Designing a minibinder against an Ignavibacteria tetratricopeptide repeat protein

The target is a tetratricopeptide repeat protein from Ignavibacteria, possibly one domain of it: MELNPTPEFTELFCKAKEHHLNGKLDRAITEYTALLNRNASAELYCLLGWAYCLNGNFKDAINQCRFAIELDPDWGNAYNDLACYLIYEKRFDAAIPWLEKAIQLESYDDKHLSYYNLGRVYEKIGMWLHARNCYEYSVSLSCDYKKAQKALNRIYAYLN

The starting binder is: QKKKDDDKDDDDDSDDDDKEDEEAEKLYKKFQALIDLFKEKYEKKLKKSKKDGDDDDDDDDDDDDLEDEEEDFEVLIDMMEAKALMLARSNAQ

In silico complex, binder last:
Amino acid sequence: MELNPTPEFTELFCKAKEHHLNGKLDRAITEYTALLNRNASAELYCLLGWAYCLNGNFKDAINQCRFAIELDPDWGNAYNDLACYLIYEKRFDAAIPWLEKAIQLESYDDKHLSYYNLGRVYEKIGMWLHARNCYEYSVSLSCDYKKAQKALNRIYAYLN
Amino acid sequence: QKKKDDDKDDDDDSDDDDKEDEEAEKLYKKFQALIDLFKEKYEKKLKKSKKDGDDDDDDDDDDDDLEDEEEDFEVLIDMMEAKALMLARSNAQ
């Protein structure tokens, strides 16, 4: 809809990000929440989720990702973030549909991260050919992504 | 009114680009420090959790569990690095 921002909104957003970056997470959470009440966006929900994650509050981090997806179903970062939180909670099967959605979104520029995470999930649940394919896609989308290349090399050695 | 210095135009362009690059680099360094702080808290939490649960007789049997937790933690670190880069690019605008 709009981040047709007033100068005041932009200044508050920059201040909230500064507190976030300086580890003043309670301040950032309060400020992001106030900004969301004024003008909700998927980006702000995902930033709030990240601040909750850094504070160790993974339940609220997941909830913000869900709010972001409800507001903008094409915001791929929210799907990837949600899956990362699920993977951390060892809910590997639950993470798969979110990662699959992220890689299908044309507007999402960081699909190499979601392919890498999907490969990790498949490796964890023993689906090693699927893991290899996901890692290959991740490398093809970003040849500089060394974590995916390392994972692919490991899979090749194992499957030989 | 004409310019005596041939170098002025390069200096002006260089100054503007240097400021934007400098701000992006500062932002990225702040994100890296935040991520490092989060890693430190996580490592402390693991150490405390192990200390509280050392009733067991077997002292060296949990390496596989620790490696699994570290791998799952790395998914969060990877996510955070990507978000930091994205925010650094966004704030340069």

All structures and effects here are computed rather than measured, and real binding may differ.

Problem: The starting binder is our first working design, the best so far, against which a mutant is judged. What happens with F31->Q in its first helix and L76->I in its second?

Solution: The predicted effect is negative. Q31 gives up the phenylalanine's contacts with target L21 and W50, while I76 keeps target C53, Y85 and Y88 but loses F58 and C84. Both substitutions reduce hydrophobic contact at their positions, so either could be responsible.

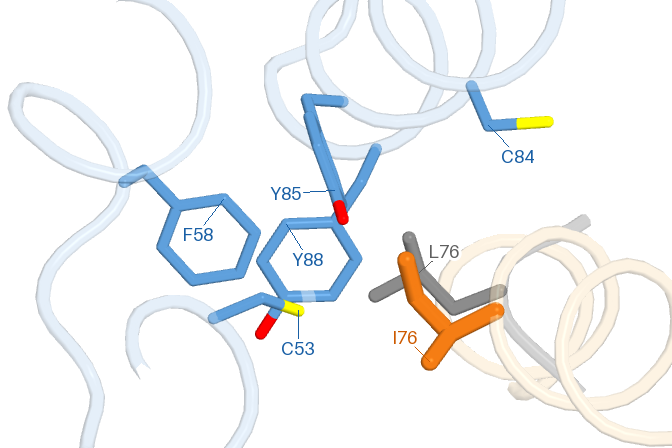
L76->I beside target C53, F58, C84, Y85 and Y88, with the old side chain gray, the new one orange and target residues blue. Each close-up shows one of several predicted models, with close polar atoms joined by dashes; the discussion ignores those that don't recur across predictions.

Problem: What does Y42->R do in the binder's first helix?

Solution: The predicted effect is neutral. Tyrosine and arginine both only graze target Y88, which suggests a peripheral position. Nearby, binder K41 gains a hydrogen bond to target N55, but the working design stays as it is.

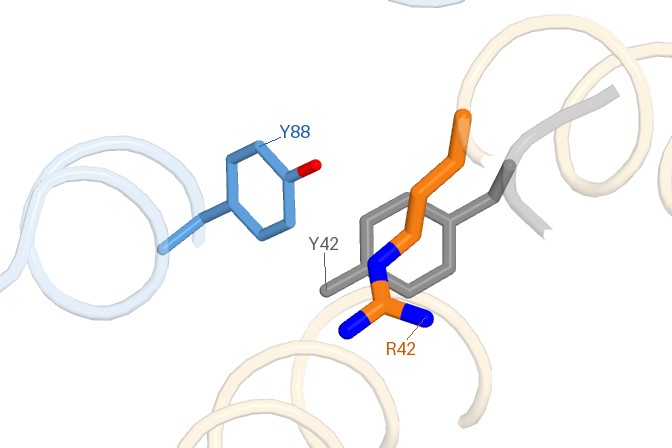
Y42->R near target Y88.

Problem: How does a mutant fare with L27->F in the first helix and D72->H in the second?

Solution: It is predicted to do about as well. F27 meets target L21, as leucine did. H72 trades salt bridges to target K90 and K124 for packing against Y88, K90 and F92. The new packing may offset the lost charge pairs, though the substitutions cannot be judged separately. Neither is kept.

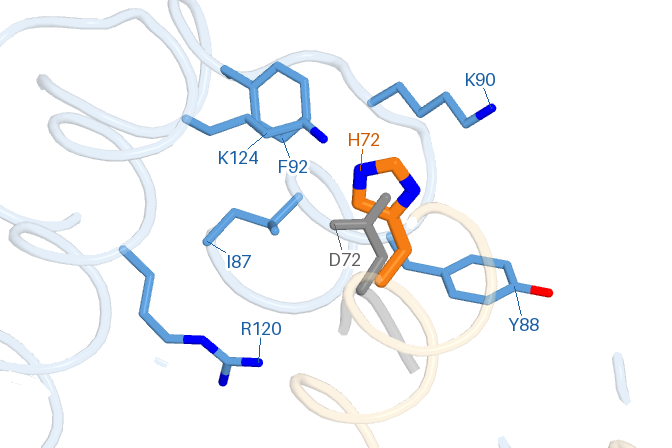
D72->H among target I87, Y88, K90, F92, R120 and K124.

Problem: What follows from E74->Q and L87->F, both in the binder's second helix?

Solution: The predicted effect is positive, and this mutant becomes the working design. Q74 loses a salt bridge to target K147 and only brushes R120. F87 retains the leucine's contacts with target L47 and W50 and also reaches K17. The larger ring plausibly covers that surface better, but the credit belongs to the pair. Elsewhere, binder F31 gains target H20, and binder L34 gains target G23.

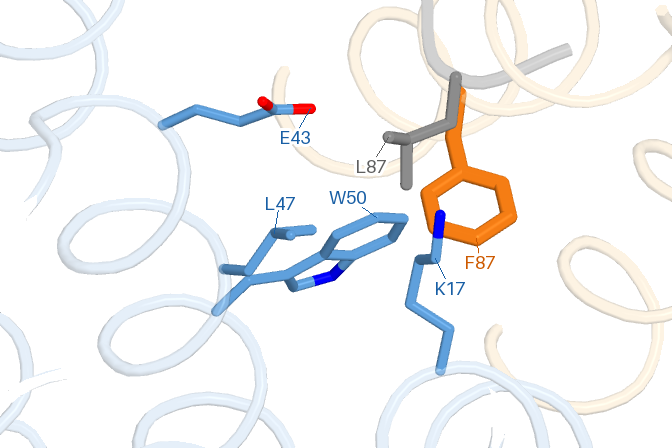
L87->F beside target K17, E43, L47 and W50.

Problem: What if the second helix's E71->D shortens an acidic side chain?

Solution: Here the predicted effect is negative. E71 forms a salt bridge with target R120, whereas D71 pairs with K124 and hydrogen-bonds to R120 through the backbone. The contacts from binder F31 to target H20 and binder L34 to target G23 disappear, so a small shift of the binder may be the cost.

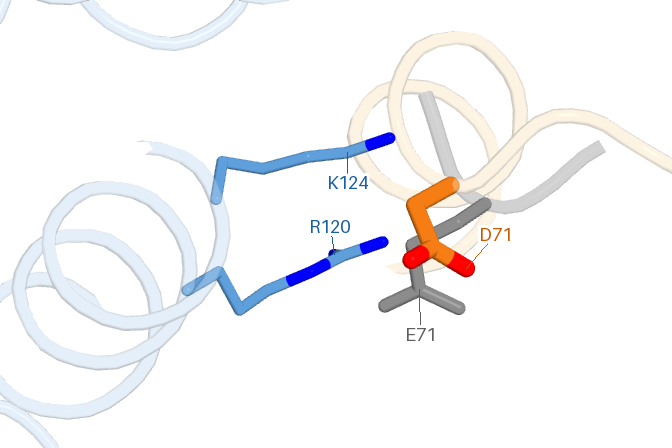
E71->D near target R120 and K124.

Problem: How do L34->I in the first helix and L76->M in the second work together?

Solution: The predicted effect is strongly negative. I34 keeps target L54 but exchanges G23 for L21. M76 keeps target F58 and Y88 but exchanges Y85 for C53. Both remain hydrophobic, so shape probably matters at one or both positions.

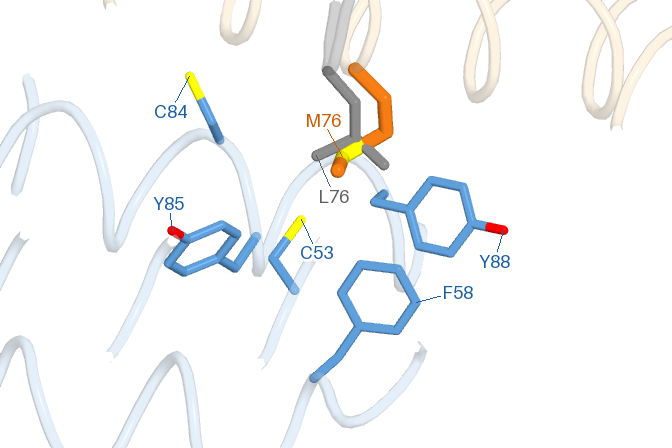
L76->M among target C53, F58, C84, Y85 and Y88.

Problem: What comes of F73->L in the binder's second helix?

Solution: This substitution has a negative predicted effect. Both side chains rest against target Y88, so the contacts do not explain the result. An aromatic ring may simply offer the tyrosine a broader face than leucine can.

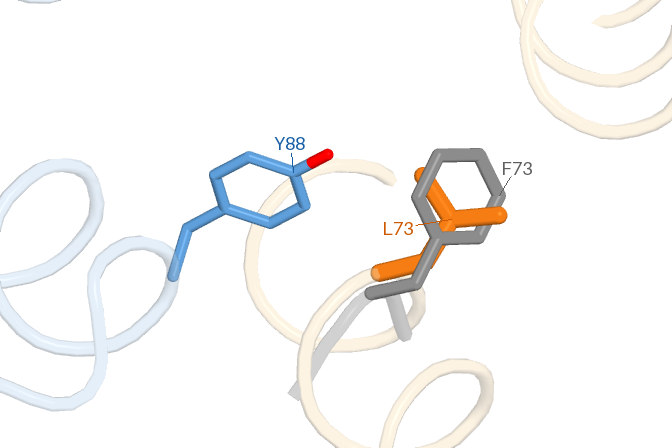
F73->L beside target Y88.

Problem: What is the effect of K83->Y, farther along that helix?

Solution: It is predicted to be strongly negative. Lysine lies against target W50 and forms a salt bridge with target D81. Tyrosine still touches both, but offers D81 a hydrogen bond without a positive charge. The site probably wants a slender chain with a charged tip to balance the aspartate.

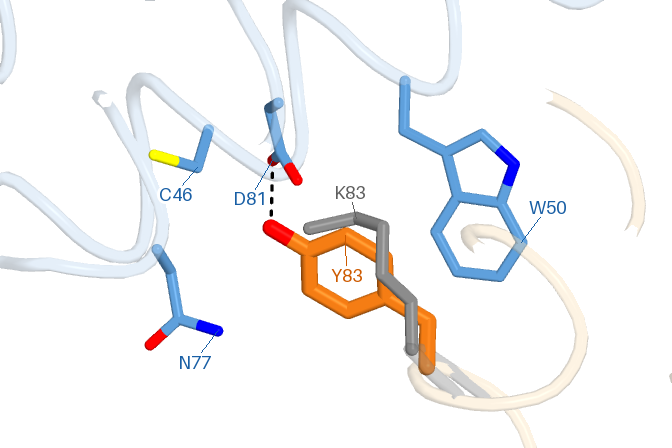
K83->Y among target C46, W50, N77 and D81.

Problem: How does the second helix respond to V75->W with E81->V?

Solution: The pair's predicted effect is negative. Valine 75 nestles against target C84, I87 and R120. Tryptophan loses C84 but reaches F92, V121 and N117, hydrogen-bonding to the last. Meanwhile, V81 gives up a salt bridge to target K147, and binder D72 loses its bridge to target K90. The large ring may displace its neighbors, or the lost charge at 81 may be decisive.

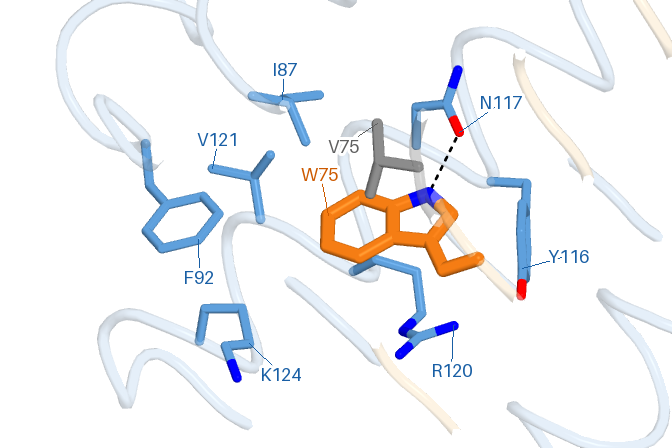
V75->W among target I87, F92, Y116, N117, R120, V121 and K124.

Problem: What does F31->R do in the binder's first helix?

Solution: The predicted effect is large and negative. Phenylalanine sits against target H20, L21 and W50, while arginine finds no lasting partner. Glutamine also lost contact here, which suggests that this patch needs a hydrophobic side chain.

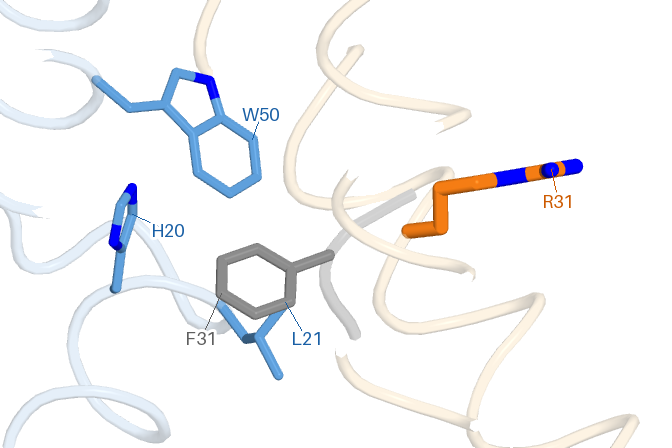
F31->R near target H20, L21 and W50.

Problem: What about N91->Y, near the end of the binder's second helix?

Solution: For this mutant the predicted effect is negative. Asparagine hydrogen-bonds to target K17, which tyrosine hardly reaches. A compact polar group seems better placed to meet that lysine.

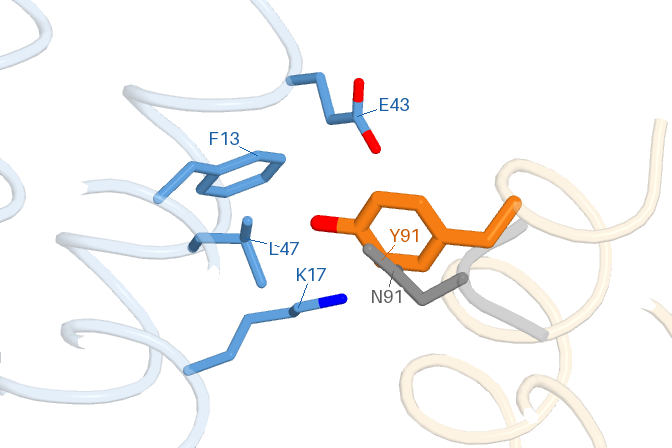
N91->Y near target F13, K17, E43 and L47.

Problem: How does L27->I in the first helix change things?

Solution: The predicted effect is positive, and I27 joins the working design. In the preceding design, leucine only skims target L21, whereas isoleucine settles against it. No other contact changes, so a snugger hydrophobic fit is the likely reason.

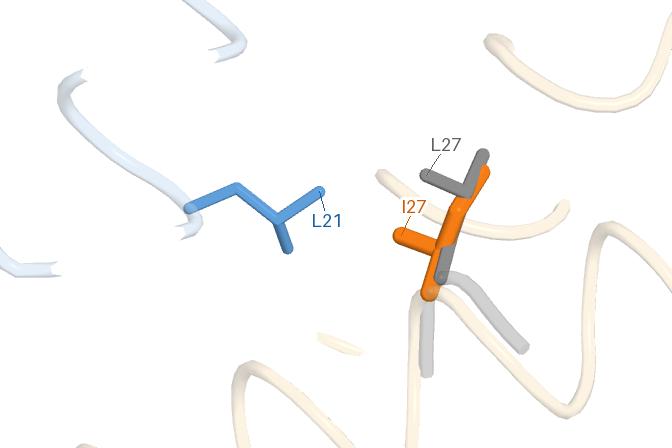
L27->I beside target L21.

Problem: What happens when E71->D is combined with N91->M in the second helix?

Solution: Together they have a negative predicted effect. E71 now has little contact with target R120 or K124, and D71 gains a salt bridge and a backbone hydrogen bond to R120. M91 touches target K17 but loses asparagine's hydrogen bond. Since E71->D was unfavorable alone earlier, methionine's share is uncertain. An added salt bridge does not ensure a better design.

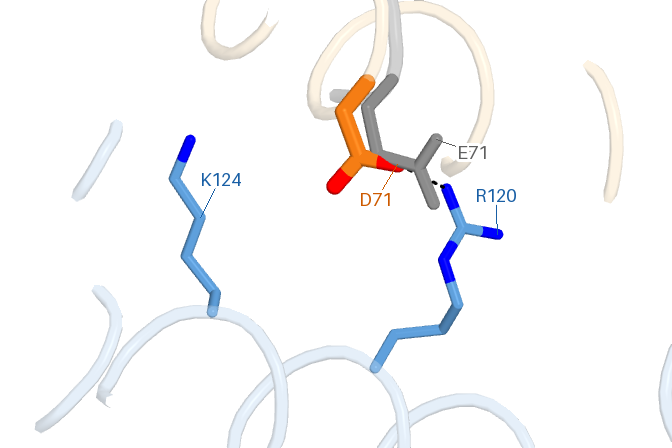
E71->D beside target R120 and K124.

Problem: Does the charge reversal K8->E, near the binder's start, make a difference?

Solution: The predicted effect is neutral. Neither residue makes lasting contact with the target, which probably explains why either charge serves. K8 stays.

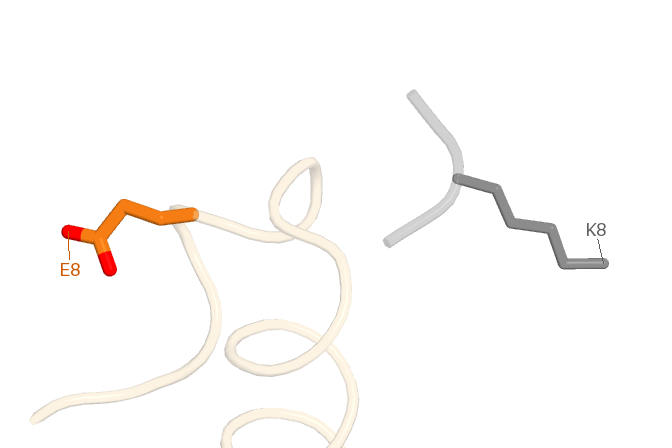
K8->E with the old binder overlaid on the new pose and no target residue close enough to draw.

Problem: What results from V75->D in the binder's second helix?

Solution: The prediction is for a negative effect. Aspartate keeps touching target I87 and forms a salt bridge with R120, but loses C84. Binder D78 also loses its own bridge to R120. The mutant appears to give up hydrophobic packing merely to change the arginine's partner.

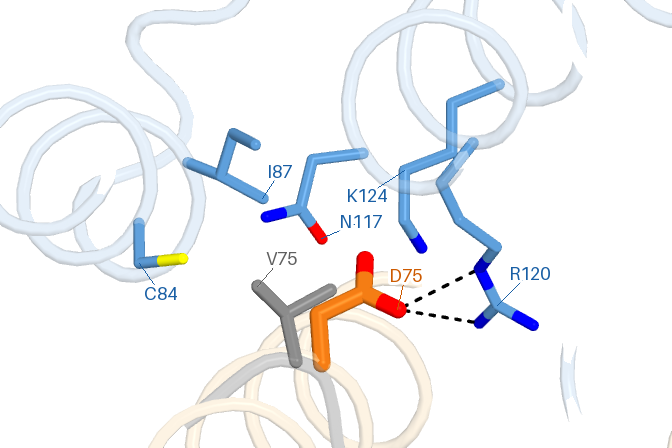
V75->D among target C84, I87, N117, R120 and K124.

Problem: And what of D72->L in the same helix?

Solution: No real change is predicted. Aspartate forms salt bridges with target K90 and K124 and touches F92, while leucine leans against Y88, K90 and F92. As with histidine earlier, packing seems able to stand in for charge pairing. D72 is retained.

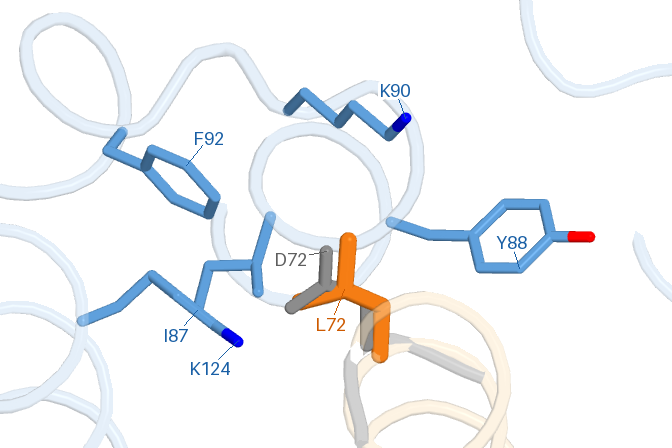
D72->L among target I87, Y88, K90, F92 and K124.

Problem: How does the first helix take L34->M?

Solution: Its predicted effect is neutral. Methionine keeps target G23 and swaps L54 for L21, while binder K30 gains a hydrogen bond to target N22. A flexible hydrophobic chain appears tolerable here, but L34 remains.

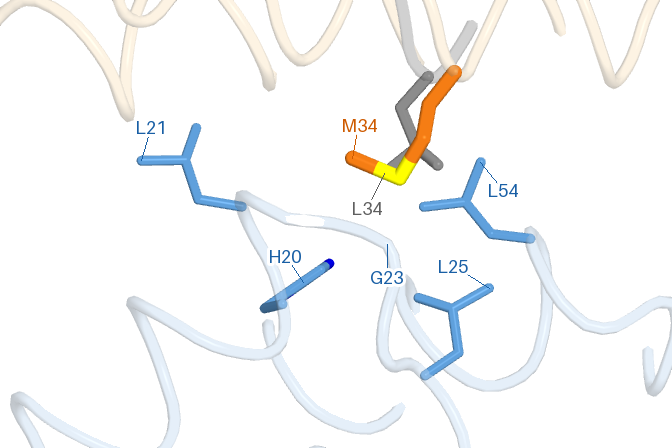
L34->M among target H20, L21, G23, L25 and L54.

Problem: What happens when K8->E and Y42->R are made together in the first helix?

Solution: Their joint predicted effect is neutral, as each was separately. Position 8 still has no regular target partner, and position 42 only grazes target Y88. Neither substitution is adopted.

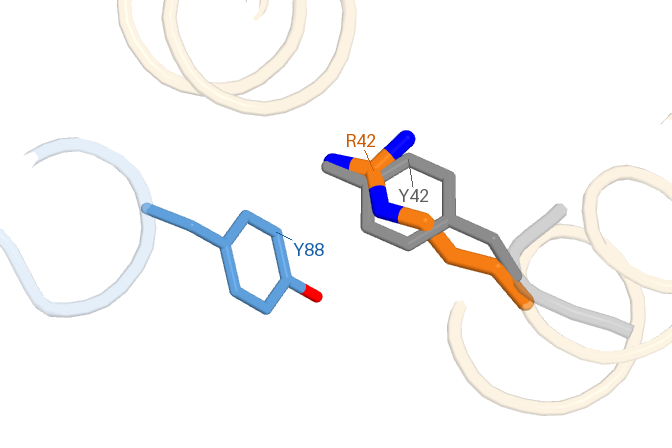
Y42->R near target Y88.

The best design overall carries L27->I, E74->Q and L87->F, and is predicted to be far better than the start, with a confidently modelled interface: QKKKDDDKDDDDDSDDDDKEDEEAEKIYKKFQALIDLFKEKYEKKLKKSKKDGDDDDDDDDDDDDLEDEEEDFQVLIDMMEAKALMFARSNAQ

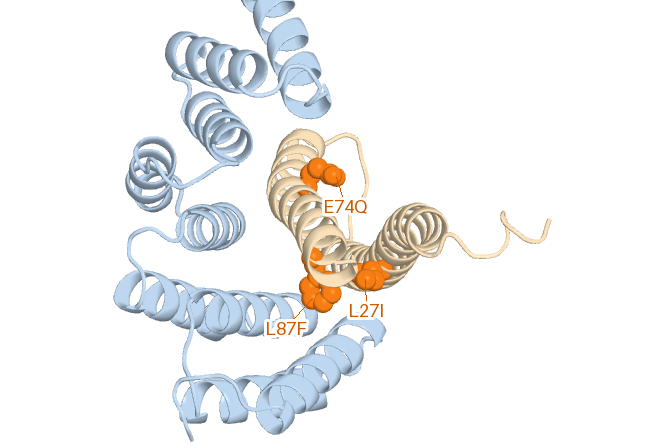
The final complex, with the target pale blue, the binder pale orange and the side chains that differ from the start as orange spheres.

The predictions favor a binder that covers this target's hydrophobic surface with closely fitting side chains. On the first helix, that means isoleucine at 27 against target L21, phenylalanine at 31 against H20, L21 and W50, and leucine or methionine at 34 near G23. On the second, it means an aromatic ring at 73 against target Y88, a small hydrophobe at 75 against C84 and I87, and leucine at 76 against F58, Y85 and Y88. Phenylalanine at 87, tested only alongside Q74, covers target K17, L47 and W50.

Among polar positions, the predictions favor lysine at 83 to pair with target D81, asparagine at 91 to hydrogen-bond with target K17, and glutamate over aspartate at 71. Binder D68, E69, D72, D78 and E81 face the target's basic K90, R120, K124 and K147, though position 72 also accepts leucine. Positions 8 and 42 appear tolerant. The predictions argue against putting charge at 31 or 75, replacing K83 or N91 with tyrosine, and assuming that one hydrophobic shape can replace another.